Nanobody substitutions against barrier-to-autointegration factor

The starting design is a 125-residue nanobody that sits against a largely helical face of barrier-to-autointegration factor from Protostomia. Every structure and outcome here comes from computation; no affinity has been measured.

Target sequence: MSYNNPTTSQKHRDFTSEPMRNKSVNALPGVGGVLGERLKTSGYSKAKNVLGEYLVRDENKASFQGWMKDQVGANQKQSGDTYNSLQEYQRNFL

Starting nanobody: QVQLVESGGGSVQAGGSLRLSCAASGSIDSFLFMGWFRQAPGKEREGVAALHIGDGITYYANSVKGRFTVSLDNAKNTVYLQMNSLKPEDTALYYCAAFQQLPGGKKSPSPNRYWGQGTQVTVSA

Predicted starting complex, target first:
């Protein structure tokens, strides 16, 4: 039974509950169709590619959010959701 | 249990180059990423570069893009950091880190990150 956090989305729980392997970048919380296409066009087709950018910023939320805004125009909610999911993924699997 | 050992640090004048090595004591097949972090005196540790073990895709902090290159020699279980056009602000203790994911993708009760002891890089003006 997974830990239940009533403020997280089902997408967040799905993403953080198993290894990402080669999942599309669209599997990331905060990344819908529009941002997903922008990320793919920028060379980030898989969730693991965004994880790499997260890891190199070593838990610096502001730096990650800045990168995502600069790269694809993510707003603070979108990039925050993505950051939180990657942080939890790291705690669970890395 | 894998140990990481860094080498290749030293002193160099600005504009110079150094190559760091991170040798793993065992197979790196279970790792998802390996990478380099650094910590200067009085500052927070920061990421420098990372490499995805399976496909070789690399990631860089903005401050080092175009100057540093991370690479992997899988046969030697060794990750390298080629540092060119070095600046005084690159002066730091450089650590190798590896991020392990358990077989079968089961959650771990503790973080699966391994660290080396660090190797000092000093860049004089």
């Amino acid at each position: 039974m997974s830990y239940n956090n009533p403020t997280t989305s089902q997408k967040h729980r799905d993403f953080t509950s198993e290894p990402m392997r080669n999942k599309s970048v669209n599997a990331l919380p905060g990344v819908g169709g529009v941002l997903g296409e922008r990320l793919k066009t920028s060379g980030y087709s898989k969730a693991k590619n965004v994880l790499g950018e997260y890891l190199v910023r070593d838990e610096n939320k502001a730096s990650f959010q800045g990168w995502m805004k600069d790269q694809v125009g993510a707003n603070q909610k979108q990039s925050g959701d993505t950051y939180n999911s990657l942080q939890e993924y790291q705690r669970n699997f890395l | 249990q894998v140990q990481l050992v860094e080498s290749g640090g030293g002193s160099v004048q600005a504009g110079g180059s150094l190559r760091l090595s991170c040798a793993a004591s065992g197979s790196i097949d279970s790792f998802l990423f390996m990478g380099w972090f650094r910590q200067a005196p009085g500052k927070e540790r920061e990421g420098v570069a990372a490499l995805h073990i399976g496909d070789g895709i690399t990631y860089y902090a903005n401050s080092v893009k175009g100057r540093f290159t991370v690479s992997l020699d899988n046969a030697k279980n060794t990750v390298y950091l080629q540092m060119n056009s070095l600046k005084p602000e690159d002066t730091a203790l450089y650590y190798c880190a590896a991020f392990q994911q358990l077989p079968g993708g089961k959650k771990s009760p503790s973080p699966n990150r391994y660290w080396g002891q660090g190797t000092q890089v000093t860049v004089s003006a």

Residues are numbered sequentially along each chain, without an antibody numbering scheme. The binder's CDR1 lays Phe33 on target Leu51, Gly52 and Leu55. In CDR2, His52 rests against target Lys48, Asp55 forms a salt bridge with that lysine, and Tyr59 hydrogen-bonds to target Asn49 while covering Gly52 and Glu53. Framework residues Phe37 and Arg45 meet target Asp58, the arginine through a salt bridge.

In CDR3, Phe99 contacts target Leu55 and Leu94, and Asn112 also touches Leu94. Binder Gln101 lies against target Pro19 and hydrogen-bonds to Tyr89, while binder Arg113 pairs with target Glu59. Each candidate is built from the current lead and compared with it, beginning with this design.

1. Which direction does the predicted affinity move with Q100L? Result: Sharply upward. Binder position 100, in CDR3, only grazes target Phe93 and Leu94, whether it holds glutamine or leucine, so new contacts do not explain the gain. A nonpolar side chain may be more comfortable near these hydrophobic residues, or may help shape the loop. Q100L is carried forward in the new lead.

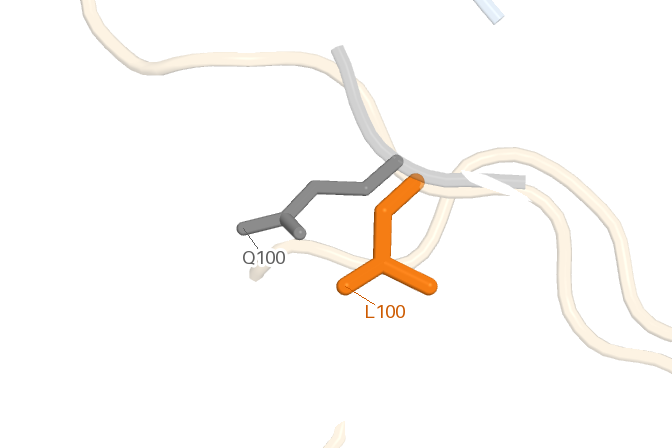
Q100L, with no target residue near enough to draw; close-ups show the old side chain in gray, the new one in orange and target residues in blue. Here and below, any dashes link polar atoms that lie close in one sampled model; the text counts only contacts that most of the models share.

2. How does F99M alter the modelled interaction between binder and target? Result: The interaction is diminished. In the current lead, Phe99 of CDR3 rests on target Leu55. Methionine keeps that contact and reaches Leu94, and binder Asn112 gains a hydrogen bond to the Leu94 backbone. The added contacts do not account for a loss; perhaps a flat, rigid ring fits here better than a flexible chain. Phe99 stays.

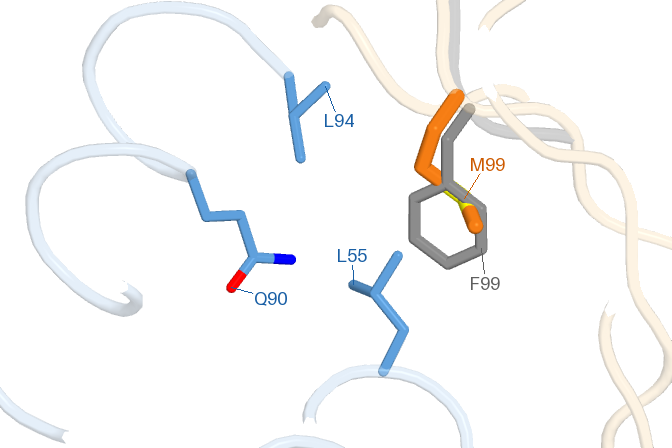
F99M beside target Leu55, Gln90 and Leu94.

3. Are Y59F and L100Y together likely to make the binder stickier? Result: No, it is predicted to be far less sticky. The model cannot place this candidate reliably on the target. In the current lead, Tyr59 of CDR2 hydrogen-bonds to target Asn49 and lies across Asn49, Gly52, Glu53 and Val56. The pair removes its hydroxyl while adding bulk at position 100, and this candidate cannot separate the two effects. Neither is kept.

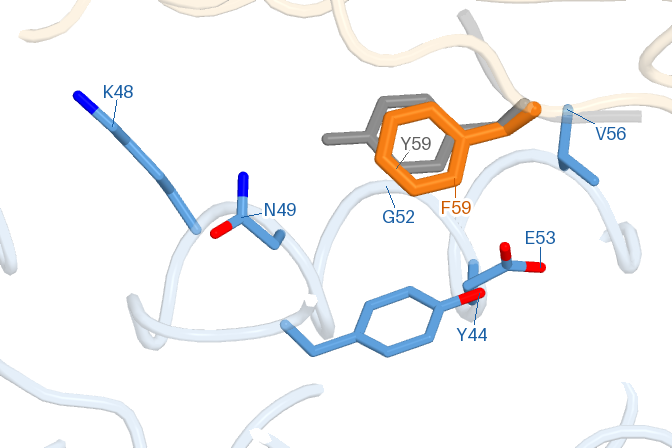
Y59F with target Tyr44, Lys48, Asn49, Gly52, Glu53 and Val56.

4. Is there reason to worry about L32M combined with D55E? Result: Yes, binding is predicted to worsen greatly. In CDR1, Leu32 only brushes target Leu94, whereas methionine settles against Leu51. In CDR2, the longer Glu55 keeps the salt bridge to target Lys48 and also leans on that residue. Binder Tyr59, however, loses its hydrogen bond to target Asn49. That disturbance may outweigh the added contacts, though it cannot be assigned to either substitution. The lead is unchanged.

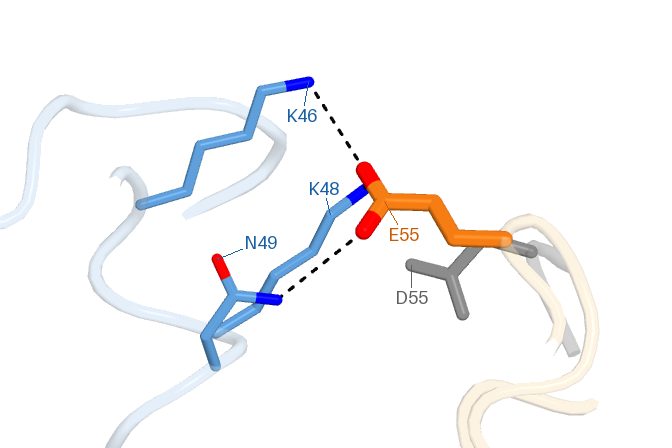
D55E near target Lys46, Lys48 and Asn49.

5. Which way does Y59K move the expected affinity? Result: Steeply downward, and no dependable bound arrangement emerges. Lysine might seem a good partner for nearby target Glu53, but it gives up the ring that covers the helix from Asn49 to Val56. Target Gly52 has no side chain, leaving a flat patch that probably suits an aromatic face better than a flexible, charged chain. Tyr59 stays.

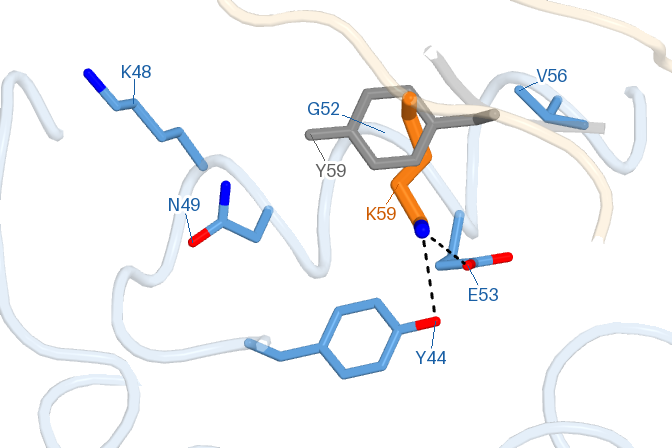
Y59K among target Tyr44, Lys48, Asn49, Gly52, Glu53 and Val56.

6. What does L100D do to the predicted interaction? Result: It is greatly diminished, and the binder's placement becomes uncertain. Leu100 has only glancing contact with target Phe93 and Leu94, so little direct packing is at stake. Since leucine also outperforms glutamine, a reasonable inference is that this CDR3 position prefers a nonpolar side chain, with a charge especially costly to shield from water. Leu100 stays.

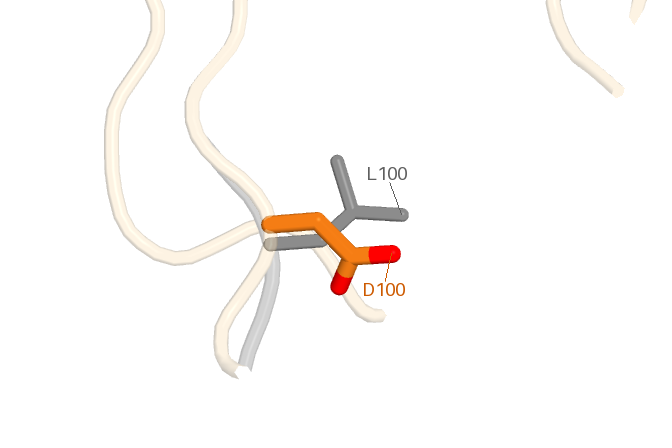
L100D, with no target residue close enough to be shown.

7. Is G104Y likely to make the binder stickier toward the target? Result: No, likely less sticky. Gly104 in CDR3 just skims target Arg21. Tyrosine instead lies against target Pro19, and binder Arg113 gains a salt bridge to target Asp58. These contacts leave the decline unexplained, although glycine may allow a loop shape that tyrosine strains. The substitution is dropped.

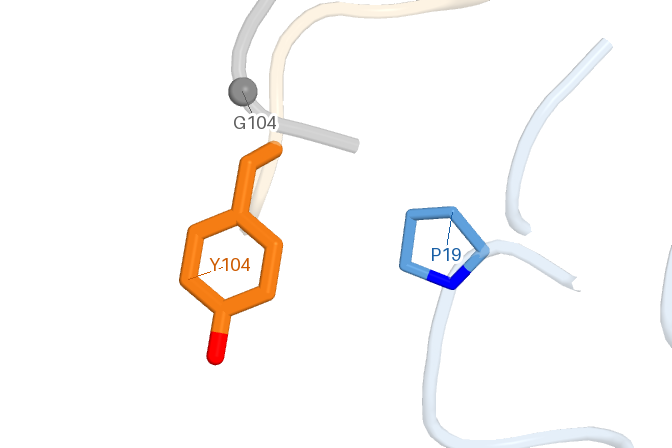
G104Y beside target Pro19, with the old binder laid onto the new pose.

8. Should Y59F on its own be a concern? Result: Yes, binding is predicted to be much weaker. The phenylalanine ring still covers target Asn49, Gly52 and Glu53, but the hydrogen bond to Asn49 and the contact with Val56 are gone. Only a hydroxyl distinguishes the two side chains, which suggests that this group anchors CDR2 and helps seat the ring. The lead keeps its tyrosine.

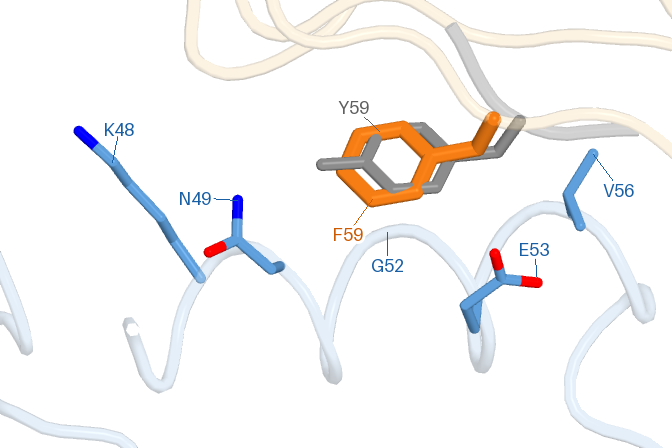
Y59F against target Lys48, Asn49, Gly52, Glu53 and Val56.

9. Where does the predicted affinity go with Y59Q and L100Y? Result: Far downward, with no trustworthy model of the complex. Glutamine can form hydrogen bonds, but lacks the reach and broad face with which Tyr59 meets target Asn49 and the neighboring helix. That could explain the loss, though the larger Tyr100, replacing a leucine near target Phe93 and Leu94, may contribute. Both are discarded.

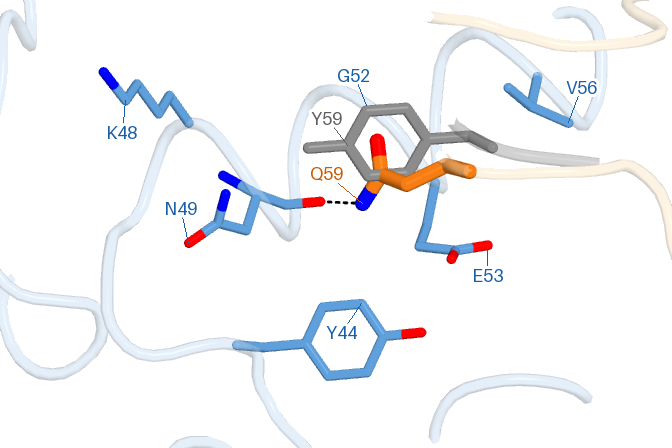
Y59Q with target Tyr44, Lys48, Asn49, Gly52, Glu53 and Val56.

10. How does S108E change the modelled interaction? Result: It weakens it. Ser108 in CDR3 shares a backbone-to-backbone hydrogen bond with target Asn92, while glutamate makes no lasting contact with the target. Binder Asn112 gains a hydrogen bond to the backbone of target Leu94, apparently without making up the difference. Because the lost bond belongs to the main chain, the larger, charged residue probably acts by shifting the loop. Ser108 stays.

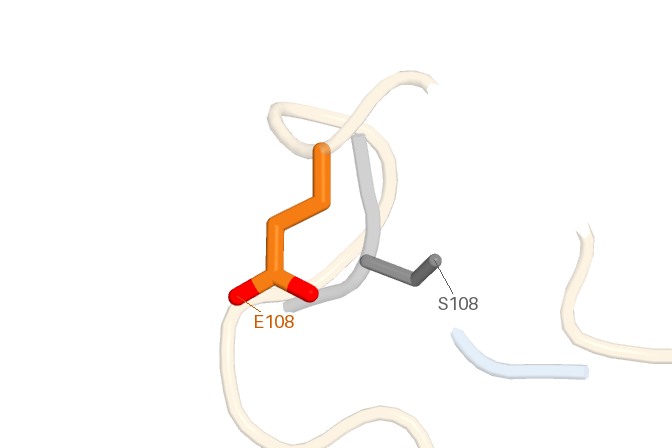
S108E, with the old binder laid onto the new pose and no target residue within drawing range.

11. Is the pairing of Y59K with L100Y likely to give a stickier binder? Result: No, likely a much less sticky one, whose position on the target is unresolved. Y59K alone already causes a large predicted loss, presumably by giving up tyrosine's hold on target Asn49 and the helix around Gly52. Tyr100 does not rescue it, and its own effect remains unknown. The current lead stands.

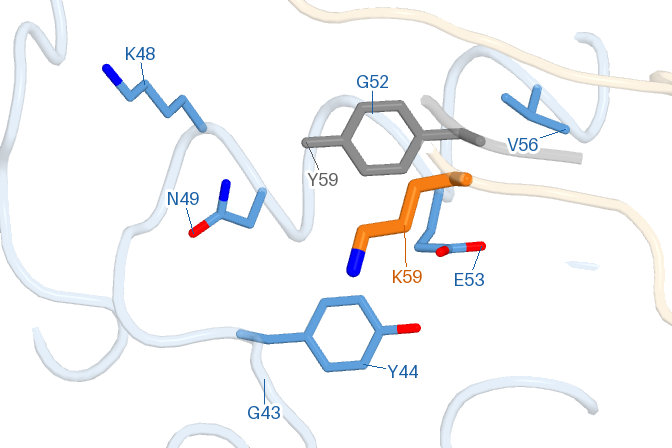
Y59K near target Gly43, Tyr44, Lys48, Asn49, Gly52, Glu53 and Val56.

12. Is F33S anything to worry about? Result: Yes, predicted binding falls a long way, and the model finds no convincing fit. Phe33 in CDR1 covers target Leu51, Gly52 and Leu55, a hydrophobic patch with room for a ring over the glycine. Small, polar serine would probably leave that space unfilled and the leucines poorly covered. Phe33 is retained.

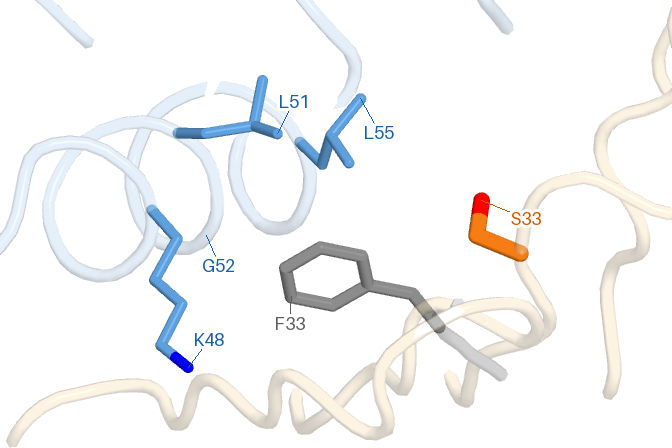
F33S facing target Lys48, Leu51, Gly52 and Leu55.

13. In which direction do Y59F and G105W take the expected affinity? Result: Strongly downward, leaving the bound geometry in doubt. Gly105 in CDR3 lightly touches target Pro19, Arg21 and Phe93, and tryptophan would need much more room there. But removing the hydroxyl that bonds Tyr59 to target Asn49 is already very costly alone, so the tryptophan cannot be judged. Neither is carried forward.

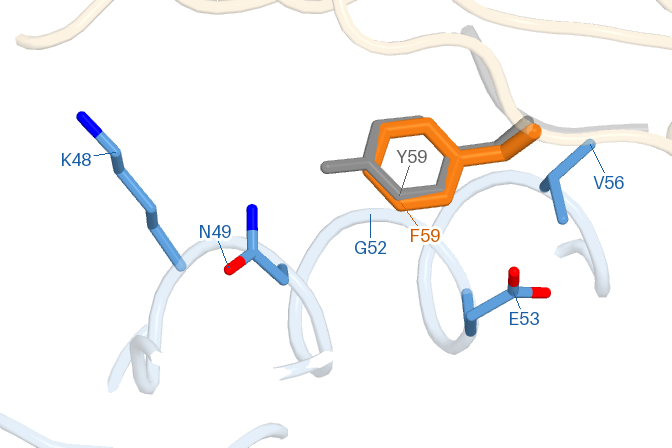
Y59F beside target Lys48, Asn49, Gly52, Glu53 and Val56.

14. How does G105P alter the predicted interaction? Result: The interaction is greatly enhanced. Where glycine only skims target Pro19, Arg21 and Phe93, proline sits firmly against Phe93. Binder Lys106 gains a backbone-to-backbone hydrogen bond with target Asn92 and another hydrogen bond to the Leu94 backbone, and binder Gln101 now contacts Leu94. Proline offers a compact nonpolar surface and restricts the main chain, plausibly holding CDR3 in a shape that fits the target's C-terminal end. G105P joins Q100L in the new lead.

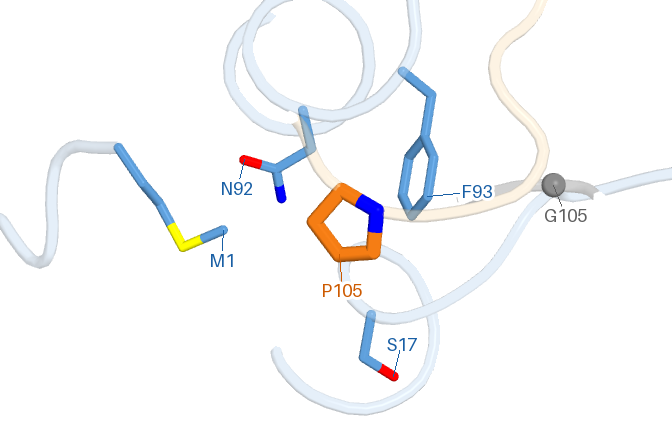
G105P with target Met1, Ser17, Asn92 and Phe93, the old binder laid onto the new pose.

15. Are L100F and P105F likely to make the binder stickier? Result: No, likely far less sticky. Phe100, like leucine, only grazes target Phe93 and Leu94. Phe105 has no steady target contact, whereas proline rests on Phe93. Binder Gln101 also loses its hydrogen bond to target Tyr89 and its contact with Leu94. The two rings appear to unsettle CDR3, although their separate shares are unknown. Leu100 and Pro105 stay.

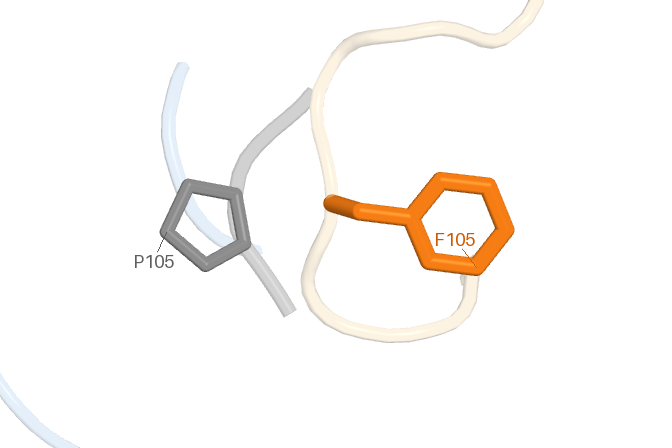
P105F, with the old binder laid onto the new pose and no target residue near enough to appear.

16. Should L32V together with D55L cause concern? Result: Yes, binding is expected to worsen severely, and the candidate cannot be positioned with confidence. Leu32 makes only faint contact with target Leu51 and Leu94, and valine is shorter still. Leucine at binder position 55 cannot replace aspartate's salt bridge to target Lys48. The lost charge pair is a plausible cause, but a change in CDR1 shape could matter too. Both are dropped.

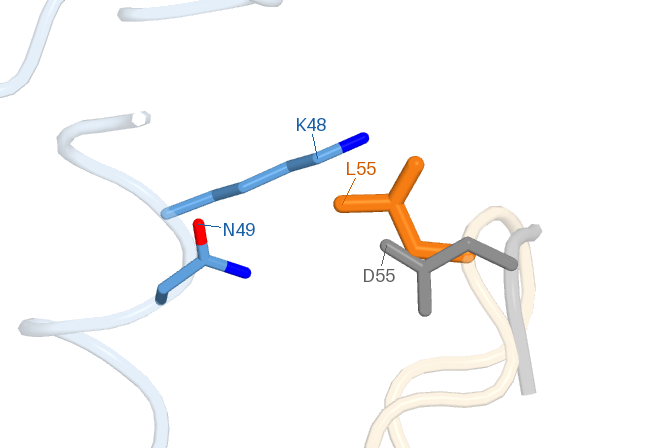
D55L near target Lys48 and Asn49, with the variant laid onto the earlier design's pose.

17. Which direction does the computed affinity move with F99L? Result: Markedly downward. Leucine keeps phenylalanine's contact with target Leu55 and adds Leu94, much as methionine does, so the contacts again fail to explain the decline. With both aliphatic replacements faring worse, the aromatic ring's size and shape seem to matter beyond hydrophobicity alone. Phe99 remains.

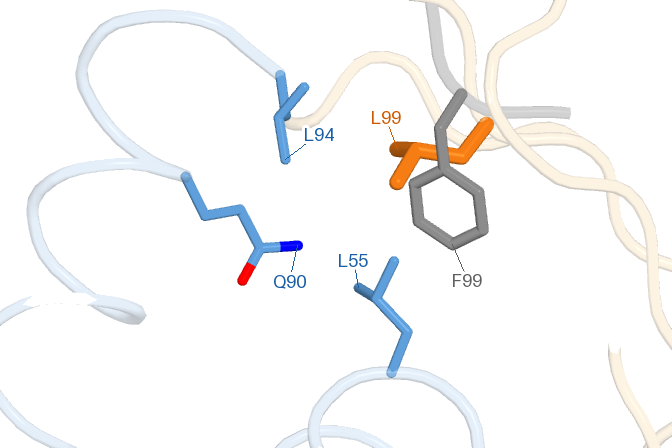
F99L beside target Leu55, Gln90 and Leu94.

18. How do L102A and R113T alter the modelled interaction? Result: The interaction is enhanced. Alanine at CDR3 position 102 preserves leucine's backbone-to-backbone hydrogen bond and packing with target Phe93. Thr113 gives up arginine's salt bridges to target Asp58 and Glu59 and merely brushes Leu94. Binder Ala50 also loses contact with target Val56, as does binder Gln101 with Leu94. These losses do not explain an improvement; smaller side chains may let the loop settle more easily, but neither substitution can be credited alone. Both enter the new lead.

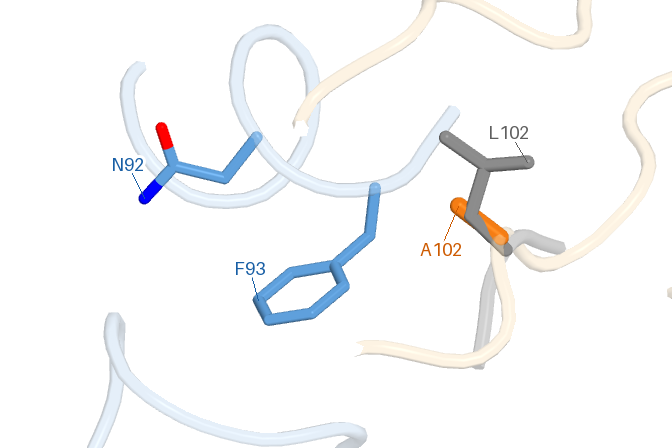
L102A next to target Asn92 and Phe93.

The best design overall carries Q100L, L102A, G105P and R113T, all in CDR3. It is predicted to bind far better than the starting design, and its interface is modelled with confidence.

Final nanobody: QVQLVESGGGSVQAGGSLRLSCAASGSIDSFLFMGWFRQAPGKEREGVAALHIGDGITYYANSVKGRFTVSLDNAKNTVYLQMNSLKPEDTALYYCAAFLQAPGPKKSPSPNTYWGQGTQVTVSA

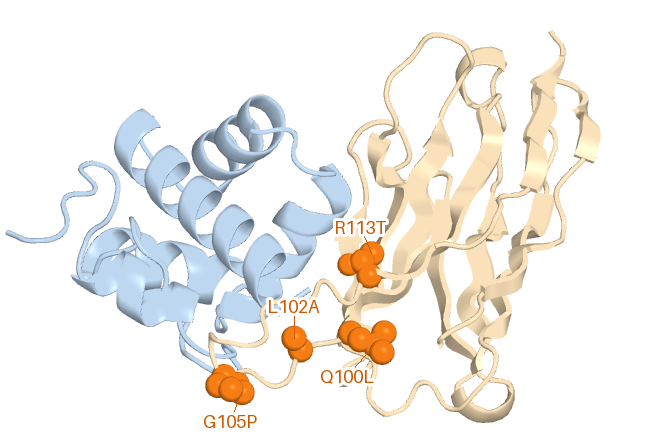
The whole final complex, with the target in pale blue, the binder in pale orange and the side chains that differ from the start as orange spheres.

On the target helix spanning Lys48 to Val56, the predictions favor three aromatic binder residues: Phe33 over Leu51, Gly52 and Leu55, Phe99 against Leu55, and Tyr59 with both its ring and its hydrogen bond to Asn49. Every replacement tried at these positions fares worse. Binder His52 against target Lys48, and Phe37 and Arg45 against target Asp58, persist in the final model but are untested. Keeping binder Asp55 is the cautious choice, although it is only changed in pairs and its salt bridge is not evident in the final model.

At the target's C-terminal end, the predictions favor a well-shaped CDR3, with nonpolar Leu100, rigid Pro105, and Gly104 and Ser108 left in place. Binder Gln101 hydrogen-bonds to target Tyr89, Pro109 rests on Asn92, and Ala102 and Asn112 bond through their backbones to Phe93 and Leu94. The Arg113 salt bridges appear dispensable, at least alongside L102A. The predictions argue against aspartate at position 100, glutamate at 108, tyrosine at 104 and paired phenylalanines at 100 and 105, and against giving up an aromatic anchor merely because its replacement touches more of the target.